A tryptophan sits amid the helical site considered here, offering a broad aromatic face among charged and polar neighbours. It belongs to the target, a putative membrane protein from Frateuria, and its partner is a 70-residue minibinder. Every structure and binding outcome here is computed, and none comes from an experiment.

Target sequence: MNLRRATMLAGSLLLFGIGTAAMAGHDDASVMQTASNKTAFMKKAASDGKAEVKICQMALDQSDDPQLKQVAWQLMDDHTQANQQLQQIAQRENVTLPDQLMPEDQQKVQKLQGKNGKAFDKEWIHGNLVDHRKDIKLFSMAGKKLDDQPVRQFAQSTLPKLKTHLQLVEQLTQKNRGTAGR

Starting binder: MTAREAFEEAKREFKANPGSQELKYKLQDAAWDAYLEELKKRGASRESDEGLAILAKYKRKFKRVVNGED

The predicted pose of the binder on its target:
């Protein structure tokens, strides 16, 4: 009886392997499923937009890098406007947007909490690169696939701003940034 | 000095030298501090509708000064 508890450890290894494979393969399938469902897209967009405003506020509070703060201010402004537009559409279409961030977005905020200086800046930049690349794919597909015209148009009008945001964050990683700061 | 007064001073400094990137950064920081001061004064959270409206107000004030509209 007691020696069979080692079998439970083998079961734990199986669960870890299954979880890893699911995470590795679900990004494309998840994006297409979300982009094809009005309510799923609106909830994901709302969570991502709220998280972006939060992490930009954290940058304005915590970063000592003036160029990063300038980018954060612009991202915060654009996402605040997009969030308000999405909320208005949700109200008209009787879609309830959740108050809480989705777990992935909660993790983005948590990764930045307690960091300062260059460690904060590095994580903020990396997270924003990853998130905007994912959202560009999501919004591009939603702008093509959603049947609901107001939500499709929201995706289409927001996409150029997301592309501009990605360029601004990419500029923060470039070597000439150090020479431009002189 | 209050954060609002510092914001007004930063606006005057920027208007006197609008090509200065350093003064633009100072103005941005002063706008942020004035937003935080008003948020605290009203007891509003950053995520509330009131908090978002206060933020939008200071973003607009900052943009108007930078664009030469104030």
């Amino acid at each position: 009886m007691n020696l069979r508890r080692a079998t439970m450890l083998a079961g734990s290894l199986l669960l870890f392997g299954i979880g890893t494979a699911a995470m590795a393969g679900h990004d494309d399938a998840s994006v297409m499923q979300t982009a094809s469902n009005k309510t799923a897209f609106m909830k994901k967009a709302a969570s991502d937009g709220k998280a972006e405003v939060k992490i930009c506020q954290m940058a304005l509070d915590q970063s000592d890098d003036p160029q990063l703060k300038q980018v954060a201010w612009q991202l915060m402004d654009d996402h605040t406007q997009a969030n308000q537009q999405l909320q208005q559409i949700a109200q008209r279409e009787n879609v309830t947007l959740p108050d809480q961030l989705m777990p992935e977005d909660q993790q983005k905020v948590q990764k930045l909490q307690g960091k300062n200086g260059k460690a904060f800046d590095k994580e903020w930049i990396h997270g924003n690169l990853v998130d905007h690349r994912k959202d560009i794919k999501l919004f591009s597909m939603a702008g093509k696939k959603l049947d609901d015209q107001p939500v499709r148009q929201f995706a289409q009008s927001t996409l150029p701003k997301l592309k501009t945001h990605l360029q601004l964050v990419e500029q923060l990683t470039q070597k000439n940034r150090g020479t431009a700061g002189r | 000095m209050t954060a609002r007064e510092a914001f007004e001073e930063a606006k005057r400094e920027f208007k006197a030298n609008p090509g200065s990137q350093e003064l633009k950064y100072k103005l941005q920081d002063a706008a942020w501090d004035a937003y935080l001061e008003e948020l605290k004064k009203r007891g509003a959270s950053r995520e509330s509708d009131e908090g978002l409206a206060i933020l939008a107000k200071y973003k607009r004030k900052f943009k108007r000064v930078v664009n030469g509209e104030d």

That tryptophan is the target's W73, which the starting binder meets with Q28, W32 and K59. Substitutions always refer to the binder, and each variant is built on and compared with the running best, initially the starting design.

Problem: What does R46L do in the loop between the binder's second and third helices?

Solution: The predicted effect is strongly negative. R46 packs against target Q57 and forms a salt bridge with target D61. Leucine cannot pair with that carboxylate, which may be why no reliable complex emerges.

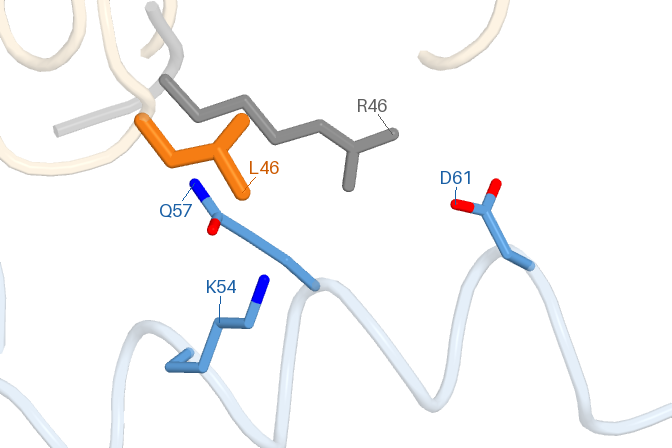
R46L beside target K54, Q57 and D61, with the old side chain gray, the new one orange and target residues blue. The close-ups each come from a single predicted structure, whose polar contacts are dashed; the discussion ignores those that don't recur across predictions.

Problem: How does a polar side chain, R46N, fare there?

Solution: It is heavily disfavored by the calculation, and the binder's placement becomes uncertain. Asparagine can hydrogen-bond but is short and uncharged, suggesting that target D61 calls for reach and positive charge.

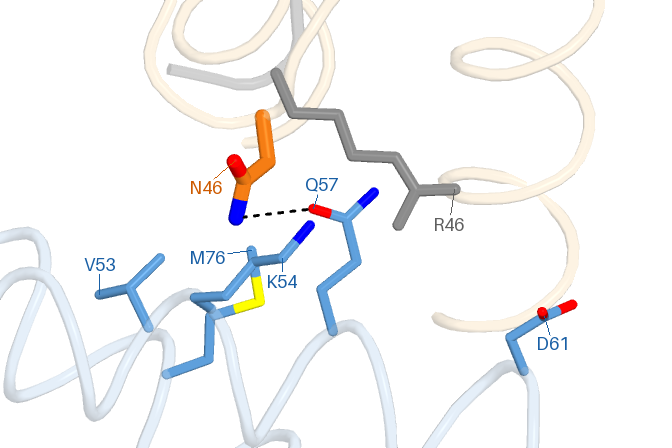
R46N with target V53, K54, Q57, D61 and M76.

Problem: What follows from Q28F, in the second helix?

Solution: This variant is expected to be a much weaker binder. Q28 lies against target W73, whereas the phenylalanine variant finds no convincing arrangement. A rigid ring may be too bulky here, even beside an aromatic partner.

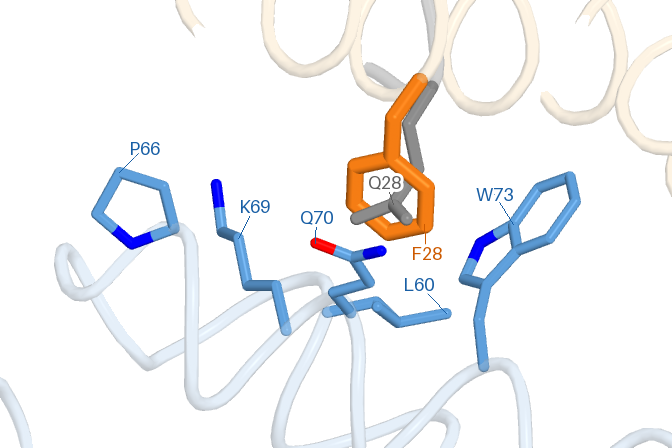
Q28F with target L60, P66, K69, Q70 and W73.

Problem: And K24F, one turn earlier?

Solution: The substitution is predicted to be beneficial. Lysine only grazes target Q70, but phenylalanine packs against it, plausibly because a flat ring covers glutamine better than a flexible, charged chain does. Binder Q28 also gains contact with Q70, while R46 loses its packing on target Q57. This variant becomes the running best.

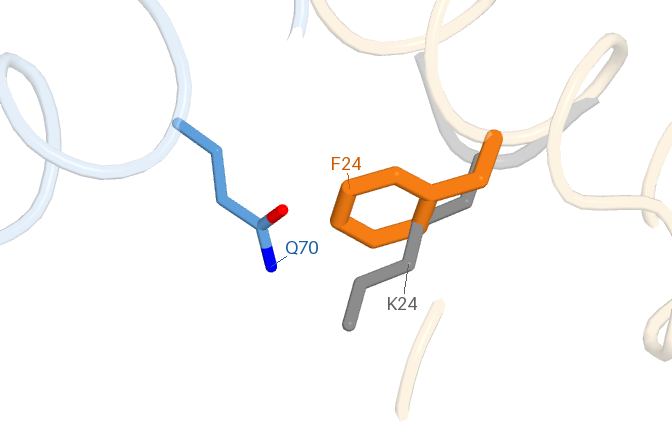
K24F beside target Q70.

Problem: What comes of A56R, in the third helix?

Solution: The predicted effect is negative. Alanine has no lasting contact with the target, and arginine merely brushes target Q84. In this setting the long side chain seems to gain little, though the contacts do not explain the decline.

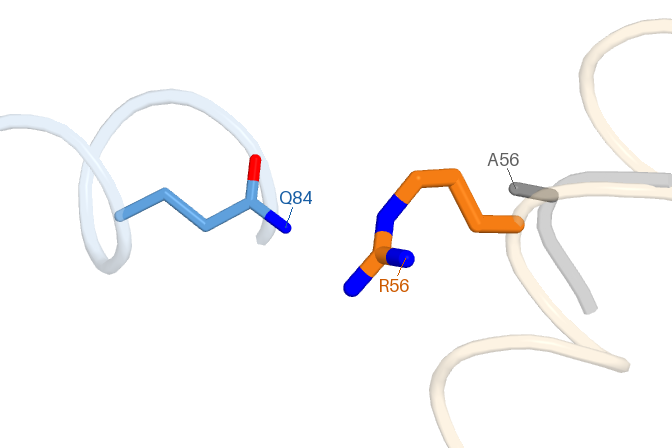
A56R beside target Q84.

Problem: How does Q28L compare with the running best?

Solution: The calculation disfavors it. Glutamine now packs against target K69, Q70 and W73 and hydrogen-bonds to the backbone of target P66. Leucine keeps the packing, and binder R46 regains target Q57, but the hydrogen bond disappears. The amide therefore seems to matter.

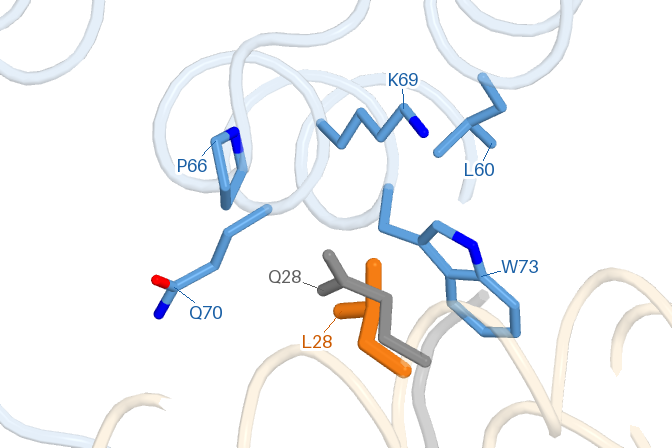
Q28L with target L60, P66, K69, Q70 and W73.

Problem: What happens when Q28E and L36Q in the second helix join K63R in the third?

Solution: Together they are predicted to be severely damaging, leaving no dependable model of the complex. Glutamate cannot donate Q28's hydrogen bond to the target backbone, a plausible cause. Yet L36, which skims target D61, and K63, which pairs with target D77, also change, so the blame cannot be assigned.

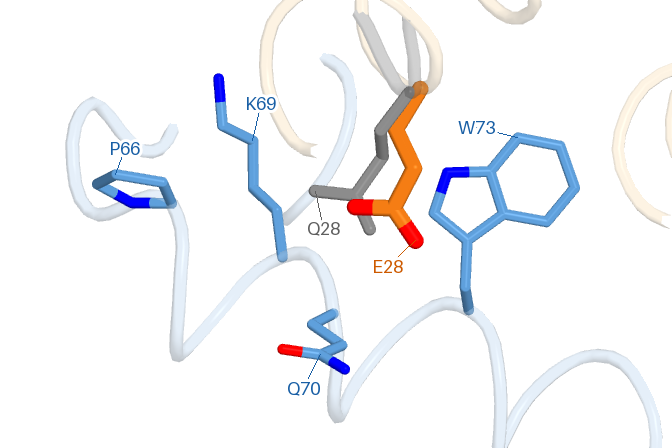
Q28E with target P66, K69, Q70 and W73, the variant overlaid on the earlier design's pose.

Problem: What about Y25D, in the second helix?

Solution: A far weaker binder is expected, with no trustworthy binding geometry. Tyrosine rests on target P66, and a small, charged aspartate is probably a poor cover for proline's nonpolar ring.

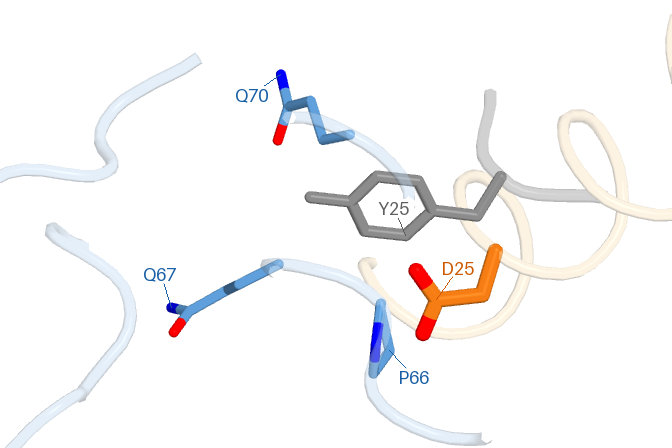
Y25D with target P66, Q67 and Q70.

Problem: How do K40E in the second helix and A56R and K59I in the third act together?

Solution: The combination is predicted to be highly advantageous. Position 40 stays clear of the target with either residue, while R56 now packs against target T80 and Q84. Isoleucine at 59 gives up lysine's salt bridge to target D77, keeps the packing on W73 and D77, and adds M76. Elsewhere, binder A31 meets W73, Y35 hydrogen-bonds to target Q57, and E47 pairs with target K54.

A nonpolar side chain plausibly suits W73 and M76, and may seat the helix so that R56, unhelpful alone, becomes useful. No variant isolates K59I or K40E, however, so the credit is shared. All three enter the running best.

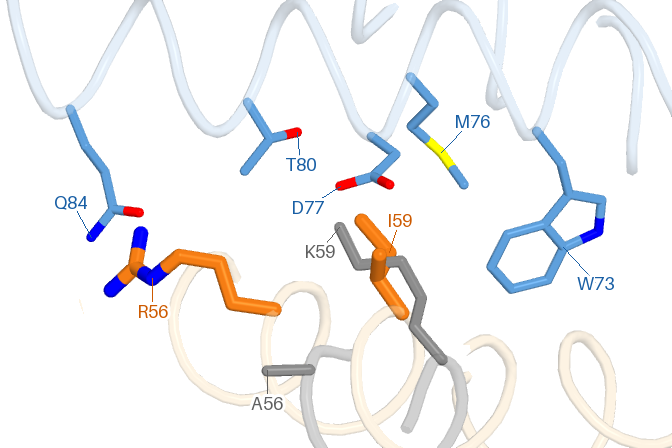
K59I and A56R with target W73, M76, D77, T80 and Q84.

Problem: What is the effect of Q28E and L36G in the second helix with Y58L in the third?

Solution: The calculation disfavors this variant sharply and cannot place it with confidence. L36 and Y58 only brush target D61 and W73, respectively. Glutamate again removes the hydrogen-bond donor at 28, but glycine could also loosen the helix, so the cause remains open.

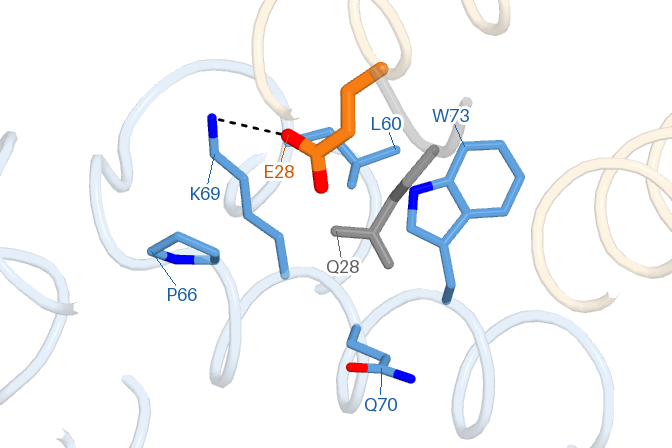
Q28E with target L60, P66, K69, Q70 and W73.

Problem: What does removing a hydroxyl through Y25F do?

Solution: It is predicted to be neutral, and the running best stands. Both rings pack on target P66. Set beside Y25D, this suggests that the ring does the work.

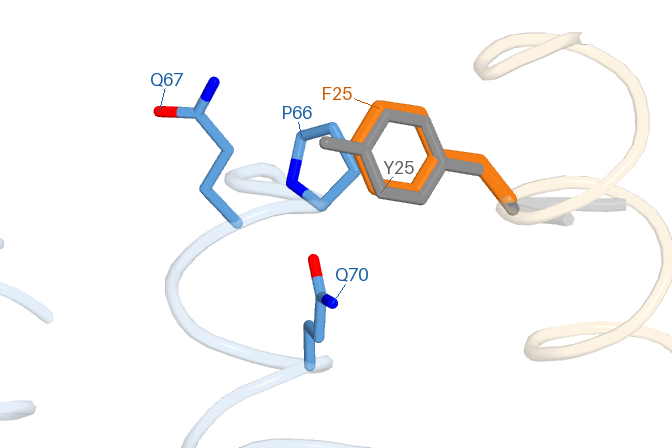
Y25F with target P66, Q67 and Q70.

Problem: Suppose Y25F accompanies R46I in the loop and I59F in the third helix?

Solution: The predicted effect is large and negative, and no clear docking arrangement remains. Y25F alone is tolerated, so suspicion falls on the others. R46I removes the charge facing target D61, as the earlier substitutions there did, while phenylalanine may crowd I59's place against target W73, M76 and D77.

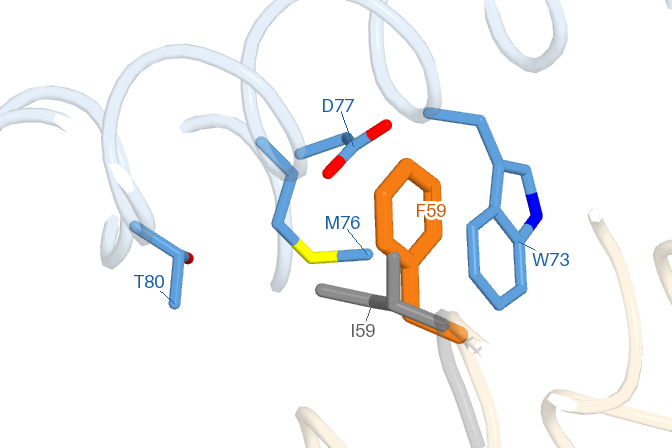
I59F with target W73, M76, D77 and T80, the variant overlaid on the earlier design's pose.

Problem: How does the third helix respond to L55H?

Solution: This substitution is predicted to be highly deleterious, leaving the complex ill-defined. Leucine packs on target M76, and histidine's polar ring is probably a poor match for that greasy side chain.

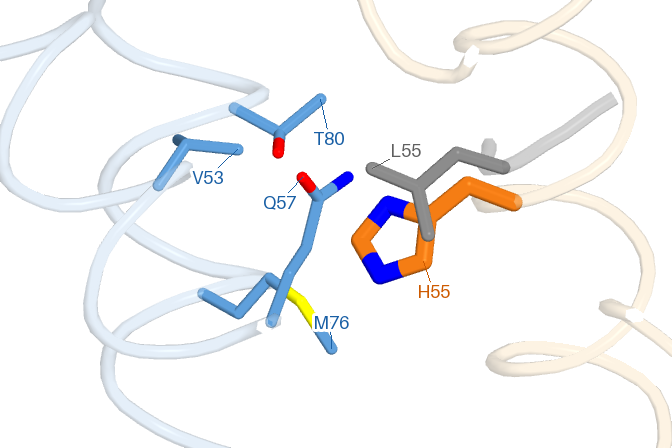
L55H with target V53, Q57, M76 and T80.

Problem: What of F24M in the second helix with I59L and F62I in the third?

Solution: The set is predicted to be tolerated, with no clear gain, so the running best is kept. M24 only grazes target Q70, where phenylalanine packs, although binder Q21 and Y25 pick up that residue. L59 trades target M76 for T80, and I62 keeps F62's contact with target W73. Binder Q28 loses its hold on target P66 and K69. Gains and losses may cancel.

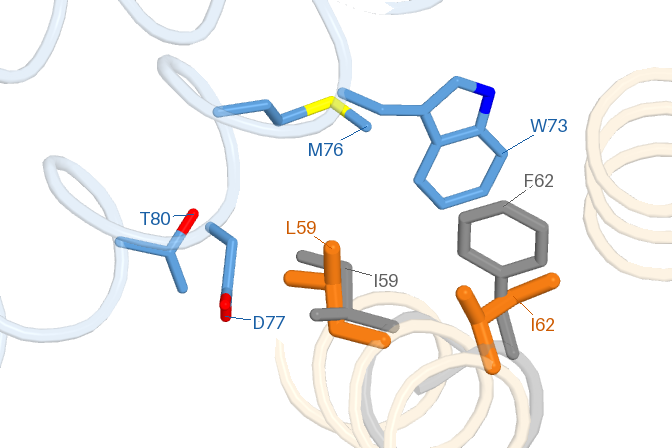
I59L and F62I with target W73, M76, D77 and T80.

Problem: What results from W32Y, in the second helix?

Solution: The variant is expected to be a weaker binder. Tryptophan spans target Q57, L60, W73 and M76 and hydrogen-bonds to D61. Tyrosine still bonds to D61 and adds a bond to the Q57 backbone, but no longer reaches M76. Binder Y25 gains target Q70, while Q28 loses P66, K69 and Q70. The larger ring system apparently fills this site better.

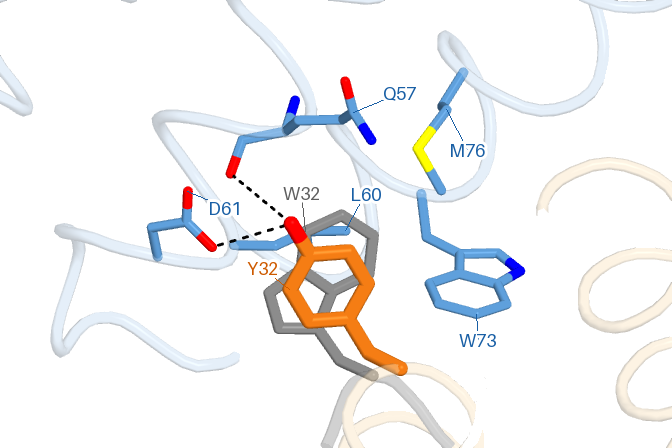
W32Y with target Q57, L60, D61, W73 and M76.

The best design overall carries K24F, K40E, A56R and K59I. It is predicted to bind far better than the start, with a confidently modelled interface.

Final binder: MTAREAFEEAKREFKANPGSQELFYKLQDAAWDAYLEELEKRGASRESDEGLAILRKYIRKFKRVVNGED

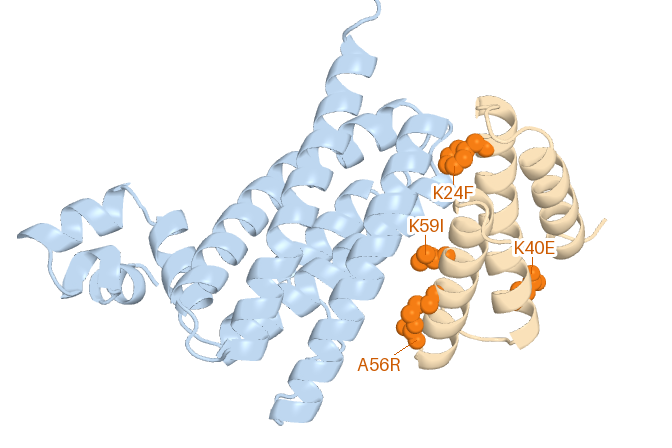
The final complex, with the target pale blue, the binder pale orange and side chains that differ from the start as orange spheres.

The predictions favor nonpolar cover over target W73 and M76, with tryptophan at binder position 32, leucine at 55 and aliphatic or aromatic support from 59 and 62. Along the second helix, they favor phenylalanine at 24 against target Q70, an aromatic ring at 25 against target P66, and glutamine at 28 for its backbone hydrogen bond.

Around this core, the calculations favor keeping binder R46 opposite target D61. The modelled complex also pairs binder D29, E47 and K63 with target K69, K54 and D77, respectively, while R56 helps, if at all, only alongside other substitutions. The predictions argue against an uncharged residue at 46, aspartate at 25, phenylalanine or leucine at 28, histidine at 55 and a smaller ring at 32.